# A helical minibinder against a DUF1905 protein

The surface this binder covers is a patch of strands and loops on a DUF1905 domain-containing protein from Ornithinimicrobium. Tryptophans, a proline and glycines lie there among hydroxyl groups and basic side chains. Every structure and outcome described here is computed, not measured.

Target sequence: MRGPDTDADFIPDLAFVAEVVEWRGPAPFYFVVAPPEESEWLTGIMRDVTYGWGMIPVMGRVGRTDFTTSLWPRKGTWWVPLKDAVRRAEGIDLGDVIGVELSVQPASGHQRP

Starting binder, 71 residues: QSLREFVEEVTFAIGTMYDEEEVKDFIRELNRRAEEAERRGPEAEARVRREIEERLRRRYPEALEWYERQQ

In silico complex, binder last:
């Protein structure tokens, strides 16, 4: 049966707008940070979907580009990595304000919040 | 800086340097140990902090070096 799949159906749990920021660790990396209300929601469901490893697997959409990644927690907020392929596909630069849709993915691929 | 904050910072460092699939089991173990230590109290937190630093020094020394320079 072809129910929801990764190339046709994308049902977001969250949608928000955020500015692209740079995190300067050992190498620079680009993120958007989920706003406070969305971050609180993610924290509230985190224990149900991470099985203790501290990141939340998601499918994301920016513009017309879908991607998979894990959300990274930092001081009560959740950071969405924007890897090179996504940024190049959508022409995203540091400081841009972009719309982001996220669908939380269970470890087994069947669990929803 | 708390044990949770330490683990979050080193997770960012490792995650930006390596593919998620390569590092996720290591990160899962750090979080598991940190959560257990938080339940047990400050002595356990101090011990687990030292154990995590030692594991990082062996496995991801560049990430630990970056972290230490930030402090």
């Amino acid at each position: 049966m072809r129910g929801p799949d990764t190339d046709a159906d994308f049902i977001p749990d969250l949608a928000f707008v955020a500015e692209v920021v740079e995190w300067r660790g050992p190498a620079p990396f680009y993120f958007v940070v989920a706003p406070p209300e969305e971050s609180e929601w993610l924290t509230g469901i985190m224990r149900d979907v991470t099985y203790g490893w501290g990141m939340i697997p998601v499918m994301g959409r920016v513009g017309r580009t879908d991607f998979t990644t894990s959300l990274w927690p930092r001081k009560g907020t959740w950071w969405v990595p924007l890897k090179d392929a996504v940024r190049r596909a959508e022409g995203i630069d540091l400081g841009d304000v972009i719309g982001v849709e996220l669908s939380v993915q269970p470890a087994s691929g069947h669990q929803r919040p | 800086q708390s044990l949770r904050e330490f683990v979050e910072e080193v997770t960012f460092a490792i995650g930006t340097m390596y593919d998620e699939e390569e590092v996720k089991d290591f990160i899962r173990e750090l979080n598991r140990r940190a959560e257990e230590a938080e339940r047990r109290g400050p002595e356990a937190e101090a011990r687990v902090r030292r154990e995590i630093e030692e594991r990082l020094r062996r496995r991801y020394p560049e990430a630990l070096e970056w972290y230490e320079r930030q402090q």

The binder meets the target with helices 1, 2 and 4. Each step alters the best design so far, initially this starting sequence.

## Step 1: Lys24Leu

Lys24, in the binder's helix 2, rests against the target's Trp53. Once Lys24Leu is made, the binder is predicted to grip more loosely than the starting design. No reliable pose emerges, so contacts cannot explain the loss. Lysine stays.

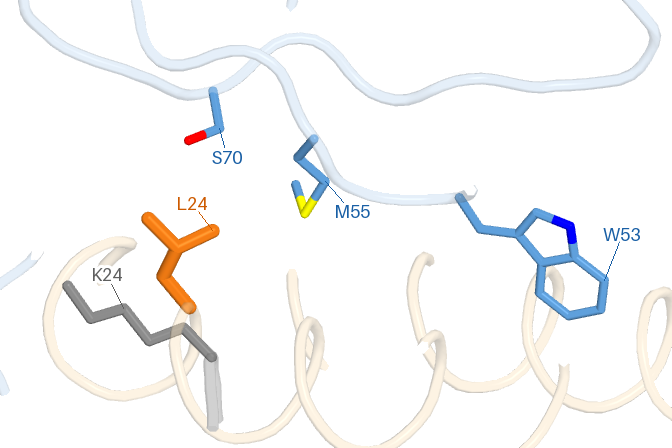
Lys24Leu near the target's Trp53, Met55 and Ser70, with the old side chain gray, the new one orange and target residues blue. Only one of the repeated predictions is pictured each time, with dashes for its possible hydrogen bonds; the description keeps to bonds found in a majority of the models.

## Step 2: Ala13Val

Ala13, in helix 1, touches the target's Pro26. The effect of Ala13Val on modelled engagement is an improvement, and it is carried forward. Valine reaches the target's Trp23 as well as Pro26, probably filling nonpolar space that a methyl group leaves open, although some binder contacts with the target's Trp53 lapse.

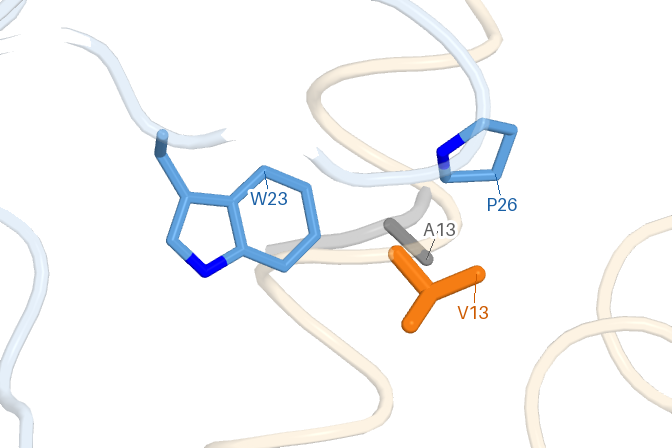
Ala13Val beside the target's Trp23 and Pro26.

## Step 3: Glu20Val

Glu20, in helix 2, hydrogen-bonds to the target's Ser70 and forms a salt bridge with its Lys83. Against the best design so far, Glu20Val is computed to be worse and is dropped. Valine lies against the target's Trp53 and Trp72, which in this pose seems not to repay the lost polar bonds.

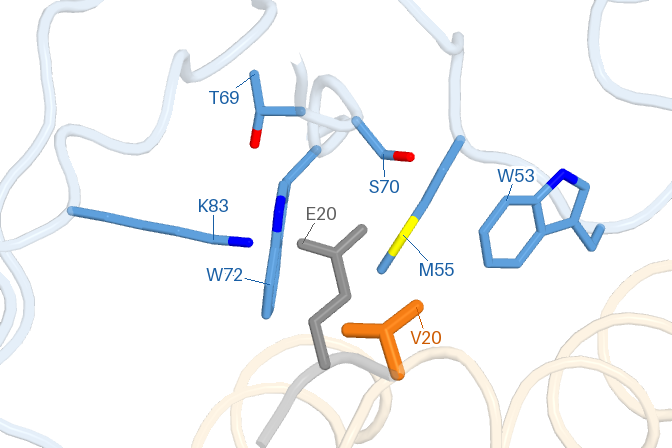
Glu20Val among the target's Trp53, Ser70, Trp72 and Lys83.

## Step 4: Glu21Tyr

The binder's Glu21, also in helix 2, has no lasting target contact. Glu21Tyr produces about the same predicted binding and is not kept. Tyrosine finds no partner either, while the binder's Asn31 loses its hydrogen bond to the target's Trp53 backbone.

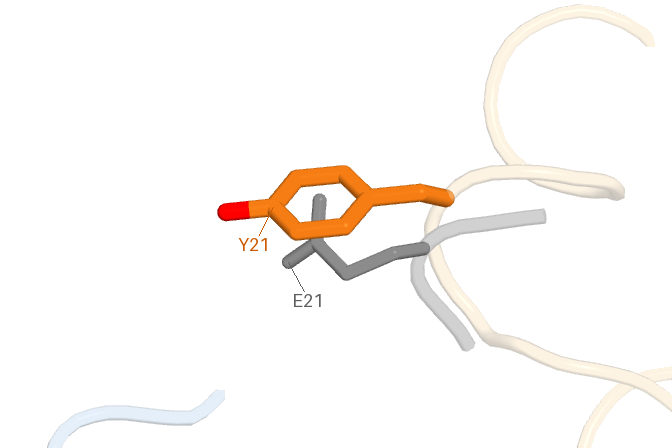
Glu21Tyr, with no target residue close enough to draw.

## Step 5: Trp66Tyr

Trp66, in helix 4, covers the target's Gly25 and Pro26. With Trp66Tyr, the expected grip loosens, so tryptophan stays. Tyrosine touches the target's Trp23 and Gly25 and hydrogen-bonds to its Arg24 backbone, but leaves Pro26. The broader indole probably covers this loop better.

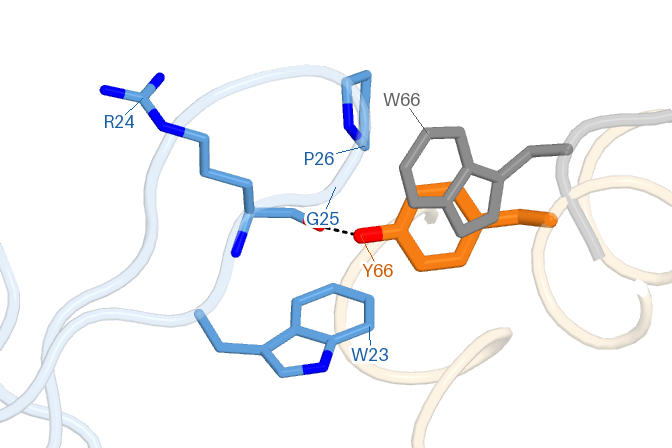
Trp66Tyr beside the target's Trp23, Arg24, Gly25 and Pro26.

## Step 6: Glu35Arg

Glu35, in helix 2, only grazes the target's Gly52. Modelled engagement after Glu35Arg is comparable to that of the best design so far, which is retained. Arginine settles against Gly52 but forms no salt bridge, suggesting that charge matters little here.

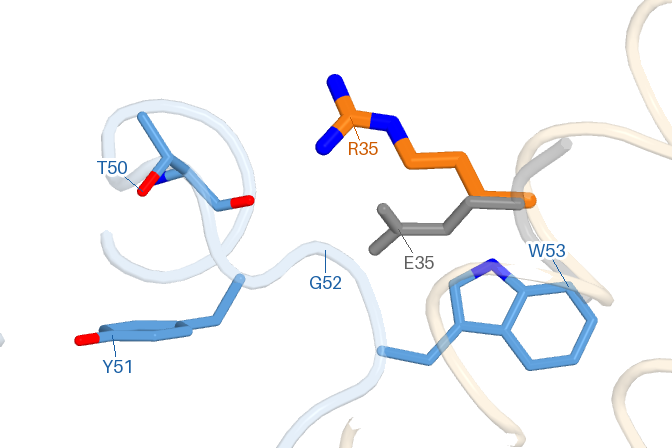
Glu35Arg near the target's Tyr51, Gly52 and Trp53.

## Step 7: Ile27Phe

Ile27, in helix 2, just brushes the target's Trp53 and Met55. Ile27Phe is computed to be better and joins Val13 in the design. Phenylalanine packs against both, its ring apparently spanning a gap that isoleucine cannot. The binder's Arg28 also gains a hydrogen bond to the target's Tyr51 backbone.

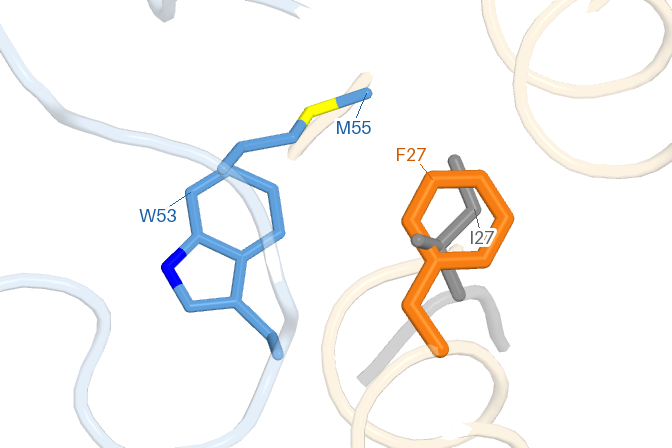
Ile27Phe beside the target's Trp53 and Met55.

## Step 8: Glu20Val

The binder's Glu20 now leans on the target's Trp53 and hydrogen-bonds to its Ser70. In this background, Glu20Val produces much looser predicted binding and is discarded. Valine scarcely reaches the target's Ser70 and Trp72, so the hydrogen bond seems to be lost with little in return.

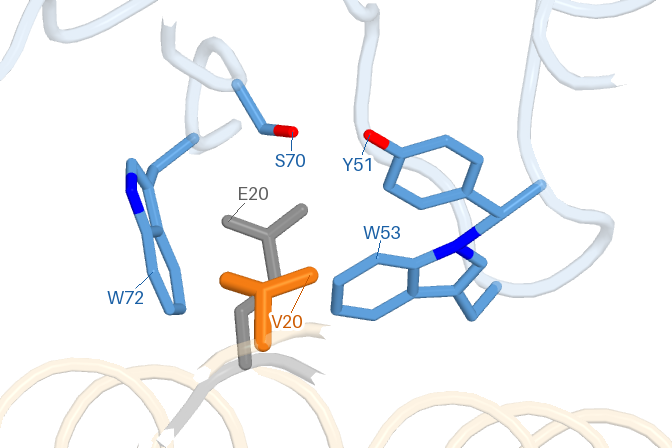
Glu20Val near the target's Tyr51, Trp53, Ser70 and Trp72.

## Step 9: Glu20Val and Glu21Tyr

The binder's Glu20 engages the target's Trp53 and Ser70, while its neighbour Glu21 is free. Once both are replaced, the binder is predicted to grip far more loosely, and neither change is kept. Val20 meets the target's Trp53, Met55 and Trp72, and Tyr21 has no steady partner. Glu20Val alone could account for the loss.

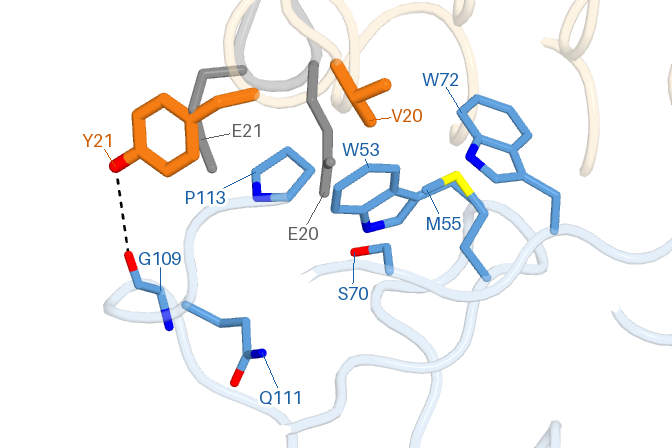
Glu20Val and Glu21Tyr with the target's Trp53, Met55, Ser70 and Trp72.

## Step 10: Glu21Tyr

The binder's unengaged Glu21 is replaced alone, now with Phe27 present. Modelled engagement falls, so glutamate stays. Tyrosine again makes no steady contact, and the contacts do not explain why a formerly neutral replacement now hurts.

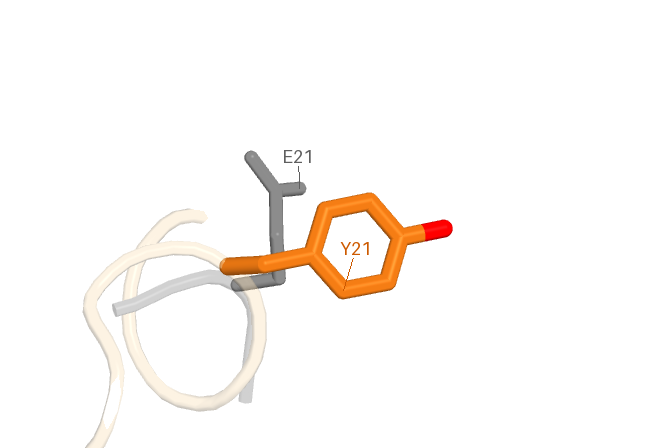
Glu21Tyr, with no target residue within drawing distance.

## Step 11: Asn31His

Asn31, in helix 2, hydrogen-bonds to the target's Trp53 backbone. Asn31His is computed to be worse and is set aside. Histidine touches the target's Gly54 without that bond, and the binder's Phe27 and Arg28 lose contacts with the same loop. The compact amide probably fits here better than a ring.

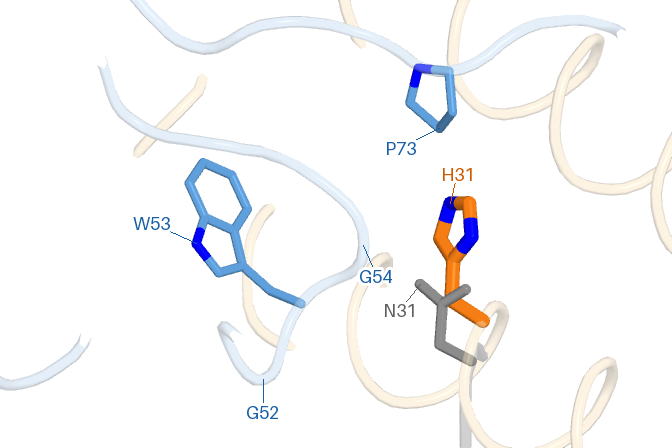
Asn31His beside the target's Gly52, Trp53 and Gly54.

## Step 12: Tyr18Val

Tyr18, in the loop between the binder's first two helices, has no regular target contact. Tyr18Val produces looser predicted binding and is dropped. Valine makes no steady contact either, but the binder's Glu8 leaves the target's Pro73, Arg74 and Lys75. This suggests that the loop influences how helix 1 sits.

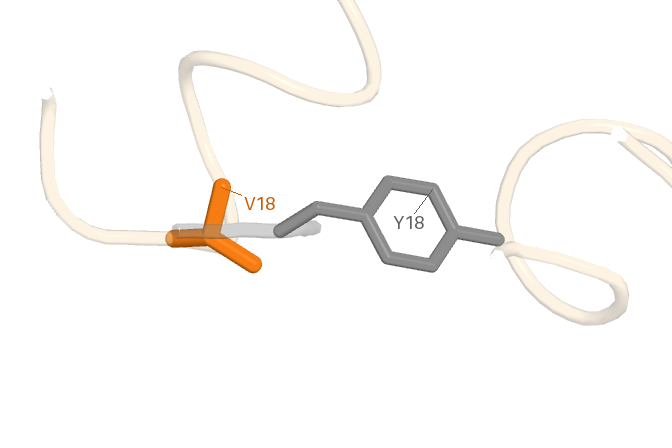
Tyr18Val, with no target residue near enough to show.

## Step 13: Glu20Arg and Lys24Arg

The binder's Glu20 and Lys24 both touch the target's Trp53, and Glu20 also bonds to its Ser70. With arginine at both positions, the expected grip is far looser, and the pair is discarded. Both arginines contact Trp53, but the Ser70 bond disappears. Positive charge near the target's Lys83 may also hurt, though neither replacement is tested separately.

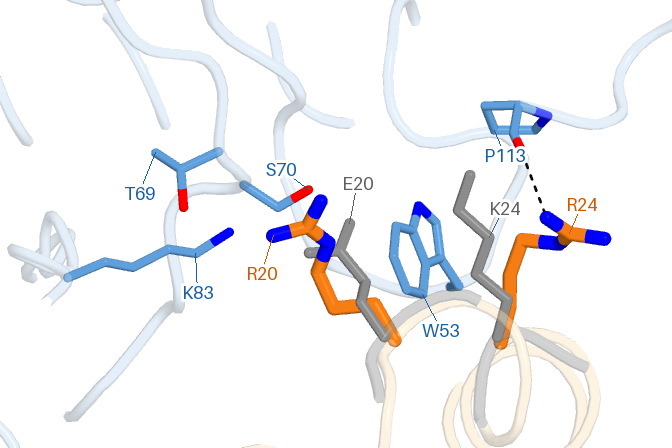
Glu20Arg and Lys24Arg near the target's Trp53, Ser70 and Lys83.

## Step 14: Glu21Tyr and Glu68Leu

Neither the binder's Glu21 nor its Glu68, in helix 4, holds a target contact. Together, these replacements reduce modelled engagement and are not kept. The new side chains also lack partners, leaving the loss unexplained. Since Glu21Tyr alone is unfavorable, little can be concluded about Leu68.

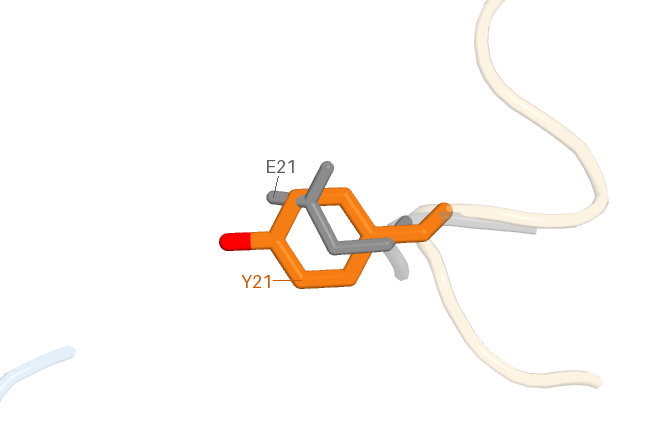
Glu21Tyr, one of the two replacements, with no target residue close enough to draw.

## Step 15: Tyr18Val and Glu20Val

The binder's Tyr18 lies off the interface, while Glu20 engages the target's Trp53 and Ser70. Against the best design so far, the double replacement is computed to be better, and both valines are carried forward.

The pose shifts. Val20 rests on the target's Thr69 and Ser70, while Val18 still has no steady contact. The binder's Glu8 leaves the target's Pro73, Arg74 and Lys75 and, with Arg4 and Val7, gathers against the target's Trp53. Each replacement is unfavorable alone, so the gain belongs to the pair. Perhaps the altered loop allows a placement that suits a short, nonpolar residue at position 20.

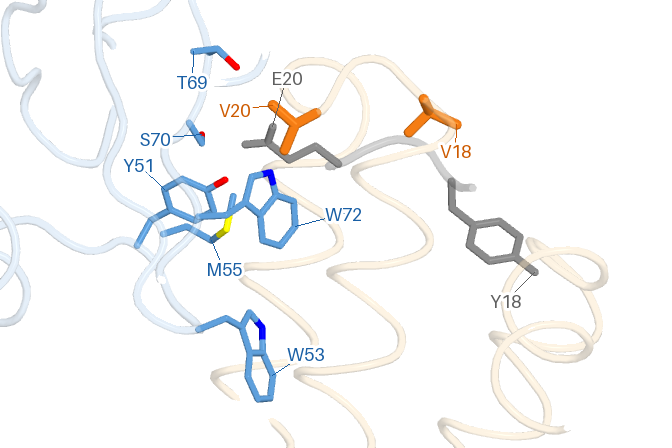
Tyr18Val and Glu20Val with the target's Trp53, Thr69, Ser70 and Trp72.

## Step 16: Phe27Ile

In the shifted pose, the binder's Phe27 packs against the target's Trp72, and its backbone hydrogen-bonds to the target's Trp53. Phe27Ile produces looser predicted binding, so phenylalanine stays. Isoleucine touches Trp53 but loses both earlier interactions. The ring's reach seems useful in either pose.

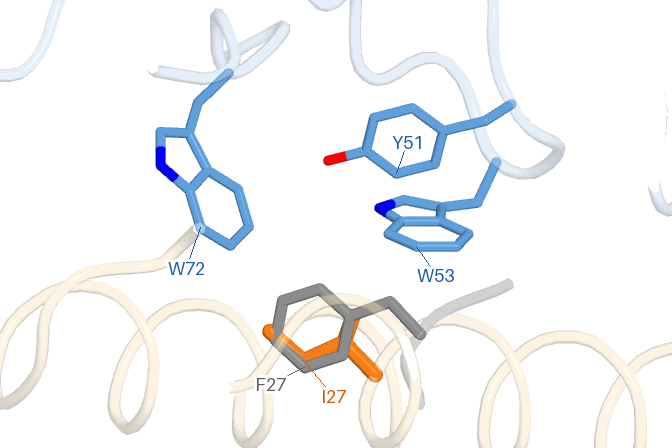
Phe27Ile near the target's Tyr51, Trp53 and Trp72.

## Step 17: Phe12Leu and Lys24Tyr

Phe12, in helix 1, nestles among the target's Trp23, Trp72, Arg74 and Trp79, while the binder's Lys24 now lies on the target's Tyr51. Once both are replaced, the predicted grip is far looser, and neither change is kept. Tyr24 retains Tyr51, but Leu12 misses Trp79, and the binder's Arg4 and Val7 leave the target's Trp53. Poorer filling of the aromatic pocket is plausible, but either replacement could be responsible.

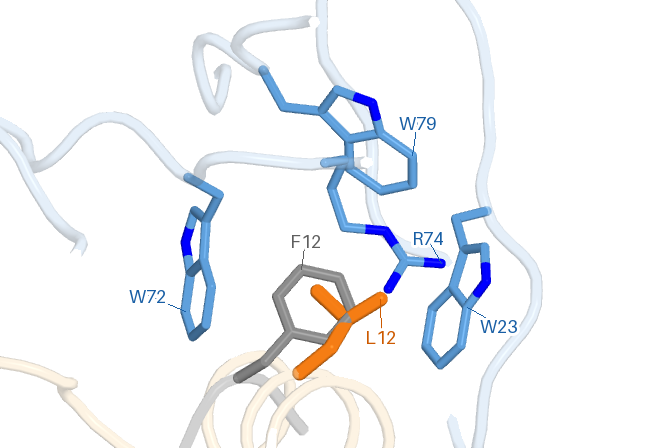
Phe12Leu among the target's Trp23, Trp72, Arg74 and Trp79.

## Step 18: Arg4Gln and Lys24Glu

The binder's Arg4, in helix 1, lies against the target's Trp53, and its Lys24 against the target's Tyr51. The pair of replacements sharply reduces modelled engagement and is dropped. Both new residues keep those partners, and Gln4 adds a hydrogen bond to the Trp53 backbone. However, the binder's Glu21 loses its packing on the target's Thr68 and Thr69, and its Phe27 leaves the target's Trp72. Removing cations from beside aromatic rings may contribute, but the two effects cannot be separated.

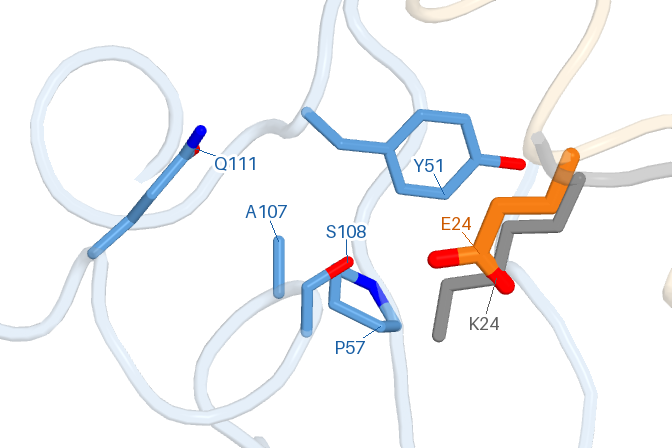
Lys24Glu near the target's Tyr51 and Pro57.

## The resulting design

The best design overall comes from step 15 and carries Ala13Val, Tyr18Val, Glu20Val and Ile27Phe. It is predicted to bind far better than the starting design, with a confidently modelled interface.

Final sequence: QSLREFVEEVTFVIGTMVDVEEVKDFFRELNRRAEEAERRGPEAEARVRREIEERLRRRYPEALEWYERQQ

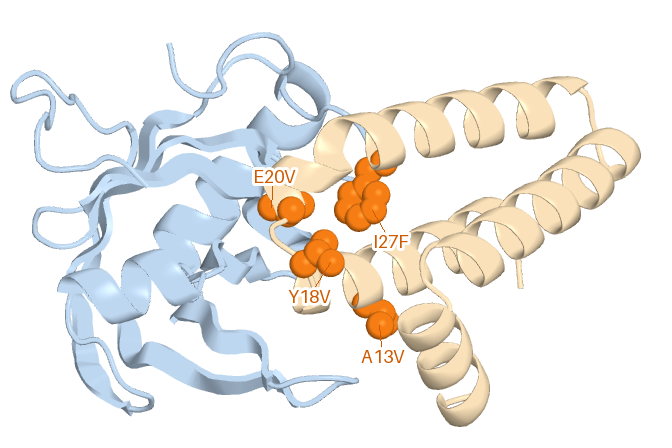
The final complex, with the target pale blue, the binder pale orange and the side chains that differ from the start as orange spheres.

## What this target wants

The predictions favor close nonpolar packing on the target's aromatic surface. The binder's Phe12 sits among the target's Trp23, Trp72, Arg74 and Trp79, with a salt bridge from the binder's Glu9 to Arg74 alongside. Around the target's Trp23 and Pro26, valine is preferred to alanine at binder position 13, and tryptophan to tyrosine at 66. Position 27 favors an aromatic ring, and 31 favored a small amide over histidine in the earlier pose.

Binder position 20 depends on its setting: glutamate bonded to the target's Ser70 is preferred with Tyr18, and valine with Val18. In the final pose, the binder's Arg4, Val7 and Glu8 cover the target's Trp53, its Asp19 pairs with the target's Lys83, and its Glu21 hydrogen-bonds to the target's Ser70.

The predictions argue against making either valine replacement at 18 or 20 alone, and against tyrosine at 21, which brought no gain. They also favor keeping Lys24, since every variant lacking it fared worse, although most carried a second replacement.